# Substitutions in a minibinder against the toxin RelE

The target is the addiction module toxin RelE from Betaproteobacteria.

Target sequence: MVEFWTVHPPAKGPMAAWYKVMRGAAFANFAAVRSVFNSADKVGQFTVFNVGGGGYRVVVAIHFNRQKLYIRHVFTHAEYDRWSARLRSGK

Starting binder sequence: GEEEEEFFSEEERRSYKLQLQFLMYIIAEEGDEKTLKEFLKELKKAESEEEVKNIIDKWIDLVFADDDYPVNMKIEFSPEFLRFLRILLKRQ

All structures and binding outcomes here are computational predictions, and none has been measured.

## Leu20Ile + Gln92Leu

Leu20, in the binder's first helix, rests against target Trp5, while terminal Gln92 grazes target Phe4. Following both substitutions, how does the variant compare with the starting design?

It is predicted to bind comparably, so the start remains the current lead. Ile20 adds target Phe4, and Leu92 reaches target Met1 and Trp5, but extra nonpolar contact here apparently adds little.

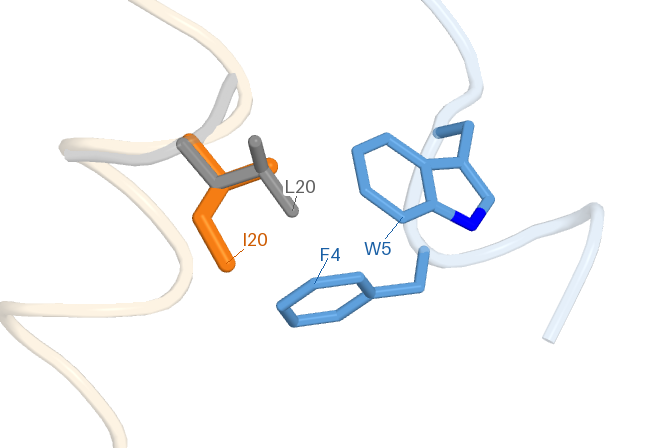
Leu20Ile, with the old side chain gray, the new one orange, and target Phe4 and Trp5 blue. Throughout, dashed lines are the polar contacts of just the one model drawn; the text follows the consensus of the predictions, so the two can differ.

## Gln19Arg + Asn72Glu

First-helix Gln19 touches target Ile71 and Val74 and hydrogen-bonds to the Arg72 backbone. Binder loop residue Asn72 lies along target Arg23 through Ala26. If these were the only changes, would binding stay the same?

No, predicted binding falls sharply, and the lead stands. The binder shifts, with Glu72 pairing with target Lys68, Arg19 making scant contact, and salt bridges to target Glu79 and Arg86 lost. Either new charge could drive the displacement.

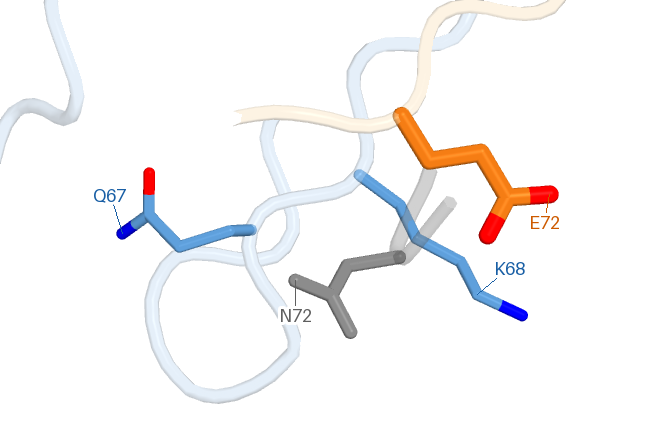
Asn72Glu near target Gln67 and Lys68, with the old binder laid onto the new pose.

## Glu29Ile + Asp67Ser + Asn72Lys

First-helix Glu29 touches target Gly13 and Ala16. In the binder's loop, Asp67 skims target Lys20, and Asn72 bonds to target Arg23 backbone to backbone. What is the verdict on replacing all three?

No real change is predicted, and none is kept. Ile29 meets target Lys12 and Ala16, Ser67 has no lasting contact, and Lys72 preserves the backbone bond. Small gains and losses may cancel.

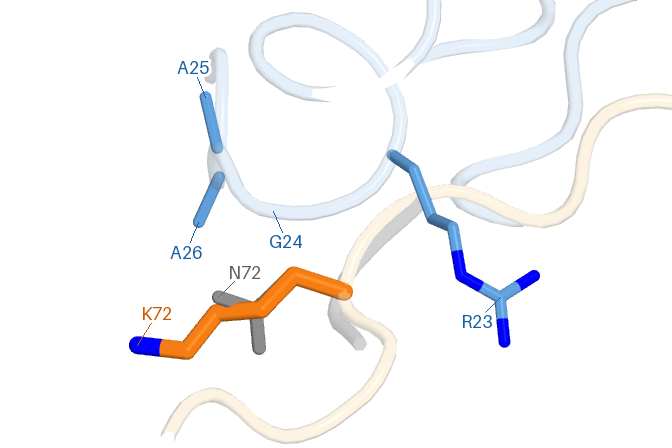
Asn72Lys beside target Arg23, Gly24, Ala25 and Ala26.

## Asn72Lys

Binder Asn72 also hydrogen-bonds to the backbone of target Gly24. Following Asn72Lys alone, how does binding compare?

Predicted binding is comparable, leaving the lead unchanged. Lys72 gives up that bond but still lies along target Gly24 through Ala26. The backbone bond to target Arg23 survives, probably explaining the tolerance.

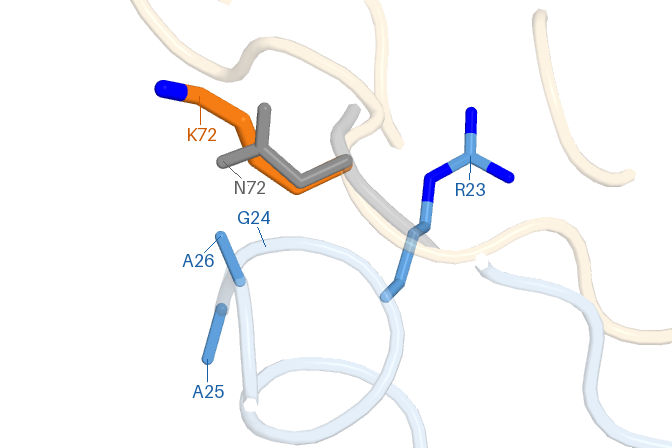
Asn72Lys against target Arg23 through Ala26.

## Tyr25Glu + Leu88Tyr

First-helix Tyr25 leans on target Val7, Lys12 and Met15, and fourth-helix Leu88 on target Phe4 and Trp5. Would binding stay the same with both replaced?

No, it is predicted to increase, and this variant becomes the current lead. Glu25 keeps target Met15 and hydrogen-bonds to target Tyr56, while Tyr88 makes no consistent contact. The new bond may outweigh lost packing on target Trp5, though neither substitution is tested alone.

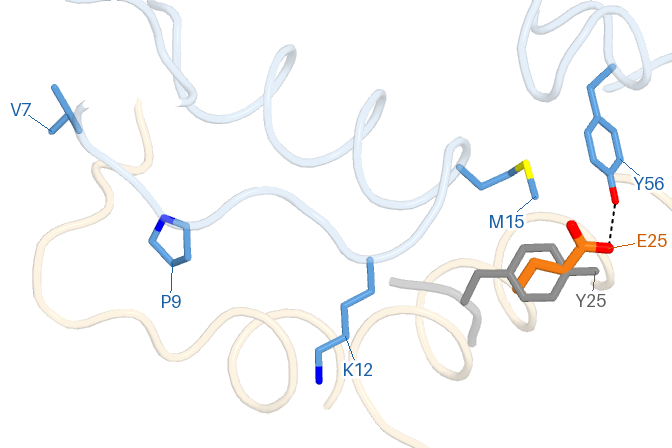
Tyr25Glu among target Val7, Pro9, Lys12, Met15 and Tyr56.

## Ser15Lys + Gln21Trp + Ile26Leu

Along the binder's first helix, Ser15 hydrogen-bonds to the target's Val74 backbone, Gln21 bonds to target Tyr56, and Ile26 touches target Met15, Ala16 and Tyr19. What is the verdict on these substitutions?

Unfavorable: predicted binding weakens, so they are dropped. Lys15 meets target His73, Trp21 covers target Met15 and Tyr56, and Leu26 loses target Met15. Trading hydrogen bonds for bulk is a plausible cost, as is a lost salt bridge to target Glu79.

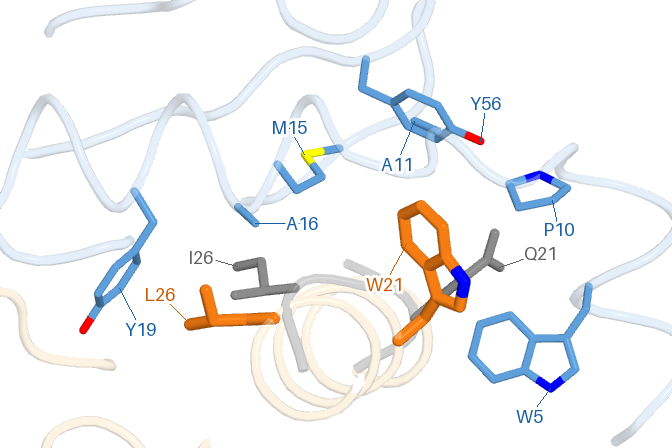
Ile26Leu and Gln21Trp near target Met15, Ala16, Tyr19 and Tyr56.

## Glu25Ile + Phe64Val

Binder Glu25 bonds to target Tyr56, and third-helix Phe64 lies across target Ala16, Tyr19 and Lys20. How does this variant compare with the current lead?

It is predicted to bind worse and is set aside. Ile25 keeps the same neighbors but cannot make the hydrogen bond, and the smaller Val64 no longer reaches target Ala16. Either loss could be responsible.

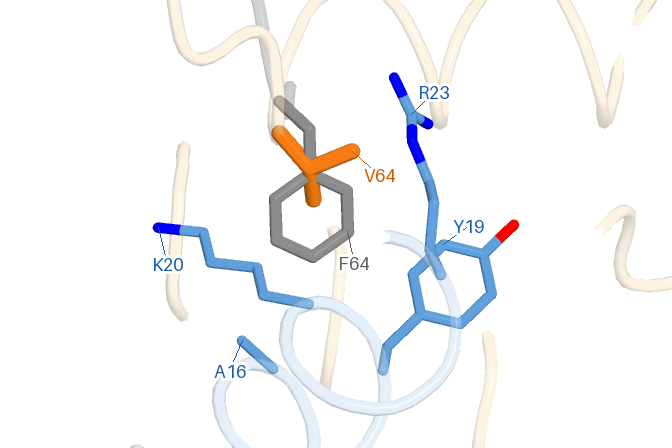
Phe64Val facing target Ala16, Tyr19, Lys20 and Arg23.

## Gln21Phe + Phe22Leu

Binder Gln21 bonds to target Tyr56, while neighboring Phe22 occupies a pocket of target Met15, Trp18, Val51, Tyr56 and Val58. Would binding hold with both replaced?

Yes, it is expected to stay about the same, and the lead remains. Phe21 touches target Met15, and Leu22 retains target Met15 and Trp18. New bonds from binder Glu25 to the target backbone may offset the losses.

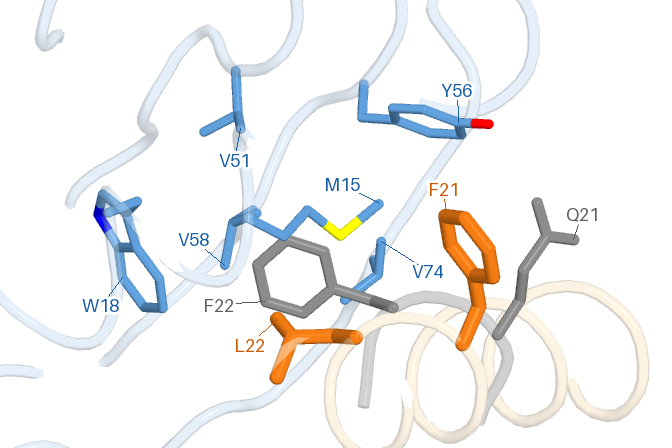
Phe22Leu and Gln21Phe near target Met15, Trp18, Tyr56 and Val58.

## Leu18Gln + Phe22Tyr + Glu29Ala

In the binder's first helix, Leu18 touches target Val74 and Phe75, Phe22 fills the pocket, and Glu29 bonds to the target backbone at Met15 and Ala16. What is the verdict here?

Weaker binding is predicted, so the lead stays. Gln18 loses target Phe75, Tyr22 loses target Trp18, Val51 and Val58, and Ala29 has only a backbone bond to target Lys12. The oily pocket may resist a hydroxyl, though all three substitutions could contribute.

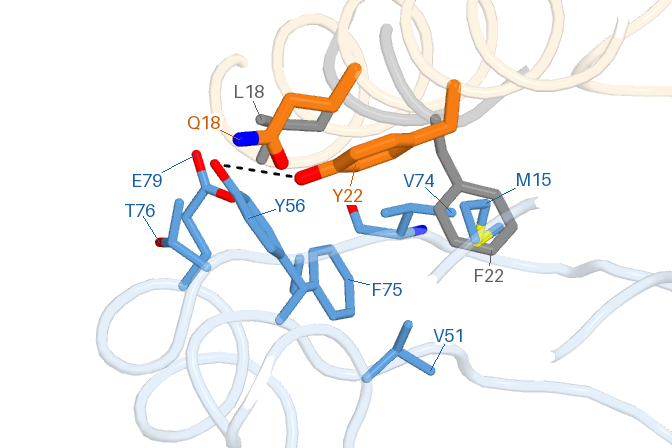
Phe22Tyr and Leu18Gln near target Met15, Tyr56, Val74 and Phe75.

## Phe64Trp

Binder Phe64 covers target Ala16, Tyr19 and Lys20. With tryptophan there, how does binding compare?

It is modelled as comparable, and Phe64 stays. Trp64 loses target Ala16 but holds Tyr19 and Lys20, suggesting that either large aromatic ring suits this helical surface.

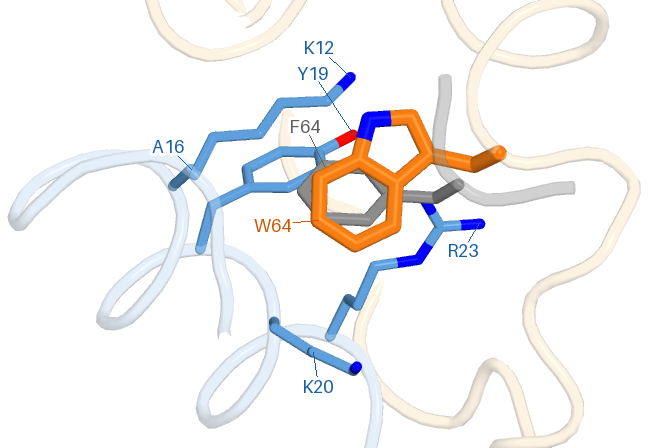
Phe64Trp beside target Ala16, Tyr19, Lys20 and Arg23.

## Ile26Met + Phe64Ala

Binder Ile26 and Phe64 both press against target Ala16 and Tyr19. If only these two changed, would binding remain the same?

No, predicted binding drops steeply, and the variant is discarded. Met26 keeps only target Tyr19, and Ala64 merely brushes target Arg23. Stripping nonpolar cover from this target helix is the likely cost, though each substitution's share is unknown.

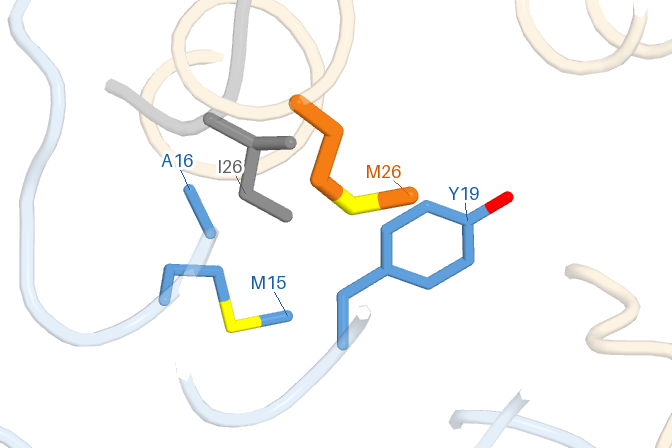
Ile26Met near target Met15, Ala16 and Tyr19.

## Phe22Met

The ring of binder Phe22 sits among target Met15, Trp18, Val51, Tyr56 and Val58. What is the verdict on methionine?

Favorable: predicted binding strengthens, making this the current lead. Binder Met22 keeps target Met15, Trp18 and Val58 and exchanges Val51 and Tyr56 for Ile71. Its flexible, unbranched chain probably follows the pocket better than a rigid ring.

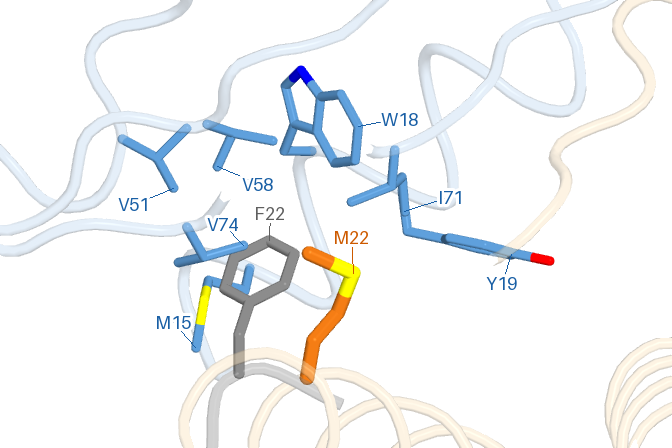
Phe22Met among target Met15, Trp18, Val51, Val58 and Ile71.

## Val71Leu + Lys74Arg

Binder loop residue Val71 touches target Arg23. Lys74, on the binder's strand, contacts target Lys68 and pairs with the backbone of Gln67 and Leu69. How does this variant compare?

Predicted binding is similar, and neither substitution is kept. Leu71 still touches target Arg23, and Arg74 loses target Lys68 but preserves the backbone pairing, which likely matters more.

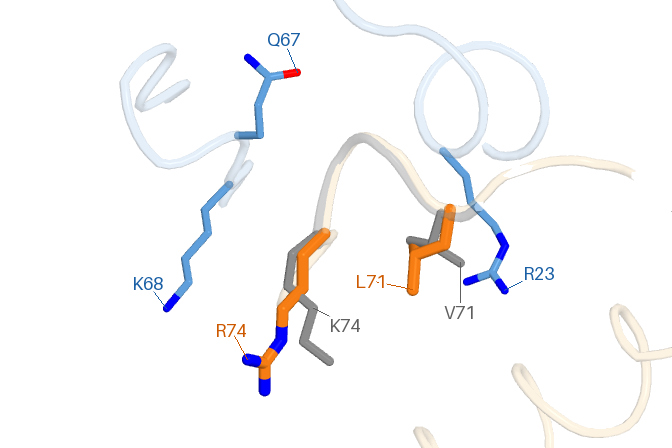
Lys74Arg and Val71Leu with target Arg23, Gln67 and Lys68.

## Glu25Tyr + Glu30Tyr

Binder Glu25 now bonds to the target backbone at Met15 and Ala16, and first-helix Glu30 forms a salt bridge with target Lys20. Would two tyrosines leave binding the same?

Yes, roughly, according to the prediction, so the lead holds. Tyr25 spreads over target Trp5, Ala11, Lys12 and Met15 and bonds to the His8 backbone. Tyr30 rests on target Lys20 and bonds to the Ala16 backbone. These contacts seem to repay those lost.

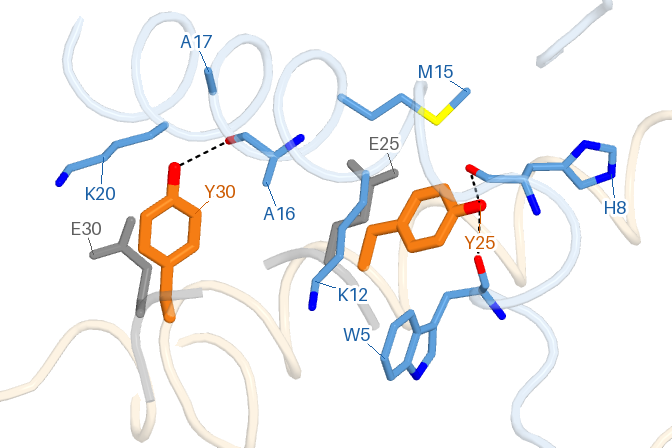
Glu25Tyr and Glu30Tyr near target Trp5, His8, Met15, Ala16 and Lys20.

## Leu18Gly

Binder Leu18 lies against target Tyr56, Val74 and Phe75. What is the verdict on removing its side chain?

Indifferent: no real change is predicted, and Leu18 stays. Gly18 hardly reaches the target, but binder Ser15 and Gln19 gain hydrogen bonds to target His73 and Arg72 respectively, which may compensate.

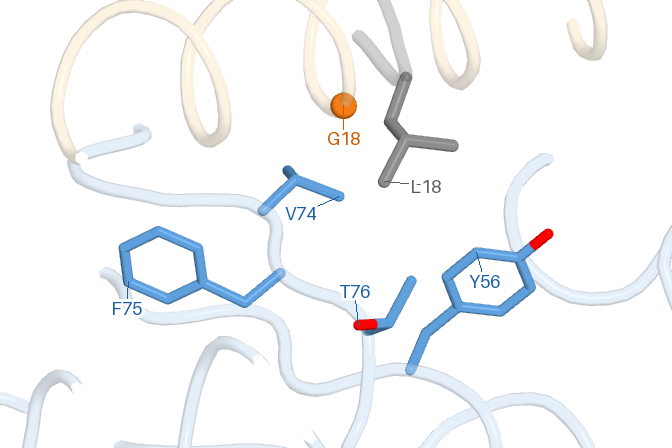
Leu18Gly opposite target Tyr56, Val74, Phe75 and Thr76.

## Glu11Arg + Glu30Asp + Met73Ser

First-helix Glu11 and Glu30 form salt bridges with target Arg86 and Lys20 respectively. Binder loop residue Met73 nestles among target Arg23, Gln67, Lys68 and Leu69. How does this variant compare?

It is predicted to bind far worse and is dropped. Arg11 faces the like charge of target Arg86, Asp30 loses contact, and Ser73 swaps packing for hydrogen bonds. Repulsion, shorter reach and lost burial may all contribute.

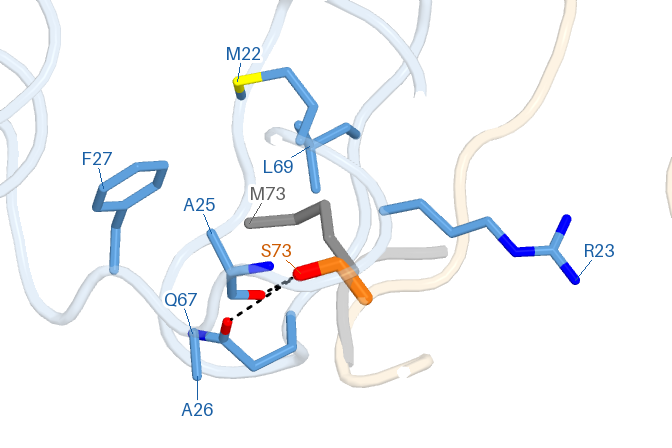
Met73Ser among target Arg23, Ala25, Gln67 and Leu69.

## Met22Ile

Binder Met22 reaches target Met15, Trp18, Val58 and Ile71. If isoleucine here were the only difference, would binding remain the same?

No, it is predicted to decrease, so methionine stays. Ile22 touches only target Met15. Although hydrophobic, this shorter, branched side chain apparently cannot reach into the pocket.

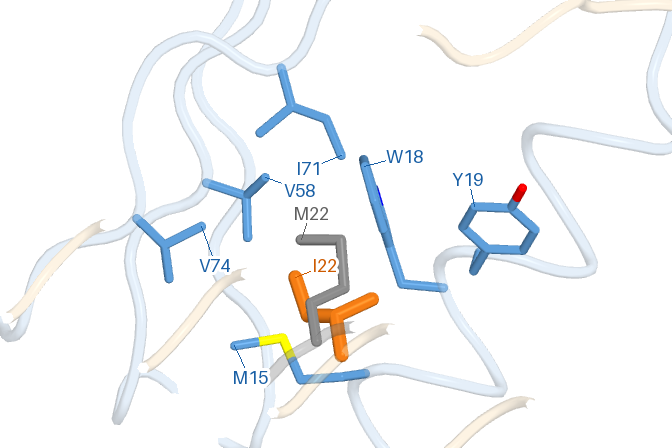
Met22Ile near target Met15, Trp18, Val58 and Ile71.

## Glu29Ile + Glu30Tyr + Asn72Lys

Binder Glu29 now just skims target Gly13, Ala16 and Ala17, Glu30 pairs with target Lys20, and Asn72 follows target Arg23 through Ala26. What is the verdict on this combination?

Favorable: stronger binding is predicted, and it becomes the current lead. Ile29 settles on target Gly13, Tyr30 covers target Ala16 and Lys20 and bonds to the Ala16 backbone, and Lys72 keeps its backbone bond to target Arg23. Added packing may explain the gain, but each substitution also appears in an earlier neutral variant, so none earns sole credit.

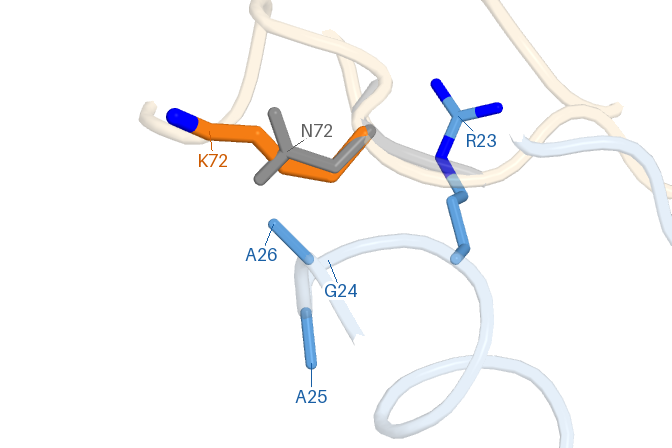
Asn72Lys alongside target Arg23, Gly24, Ala25 and Ala26.

## The resulting design

The best design carries Phe22Met + Tyr25Glu + Glu29Ile + Glu30Tyr + Asn72Lys + Leu88Tyr. It is predicted to bind far better than the start, with a confidently modelled interface.

Final sequence: GEEEEEFFSEEERRSYKLQLQMLMEIIAIYGDEKTLKEFLKELKKAESEEEVKNIIDKWIDLVFADDDYPVKMKIEFSPEFLRFLRIYLKRQ

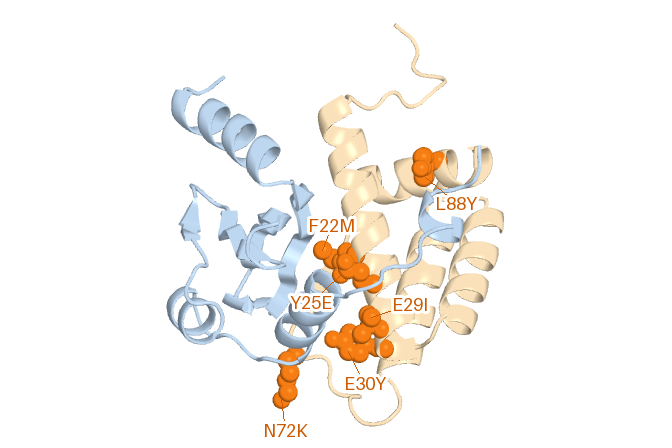
The final complex, target pale blue and binder pale orange, with side chains that differ from the start as orange spheres.

## What RelE wants from a binder

On the binder's first helix, the predictions favor flexible, nonpolar methionine at position 22, reaching target Trp18, Val58 and Ile71. With less certainty, since they arrive in combinations, they favor a hydrogen-bonding side chain at 25, isoleucine at 29 and tyrosine at 30.

The favored designs also keep binder Ile26 and a large aromatic at 64 against target Tyr19, Glu11 opposite target Arg86, and Met73 against target Leu69. Binder residues 72 through 76 supply backbone hydrogen bonds, and positions 18, 71, 72 and 74 tolerate some variation.

The predictions disfavor isoleucine at binder position 22. Combined substitutions also caution against tyrosine there, small side chains at 64 or 73, arginine at 11 or 19, glutamate at 72, and bulky replacements at 15 and 21 together.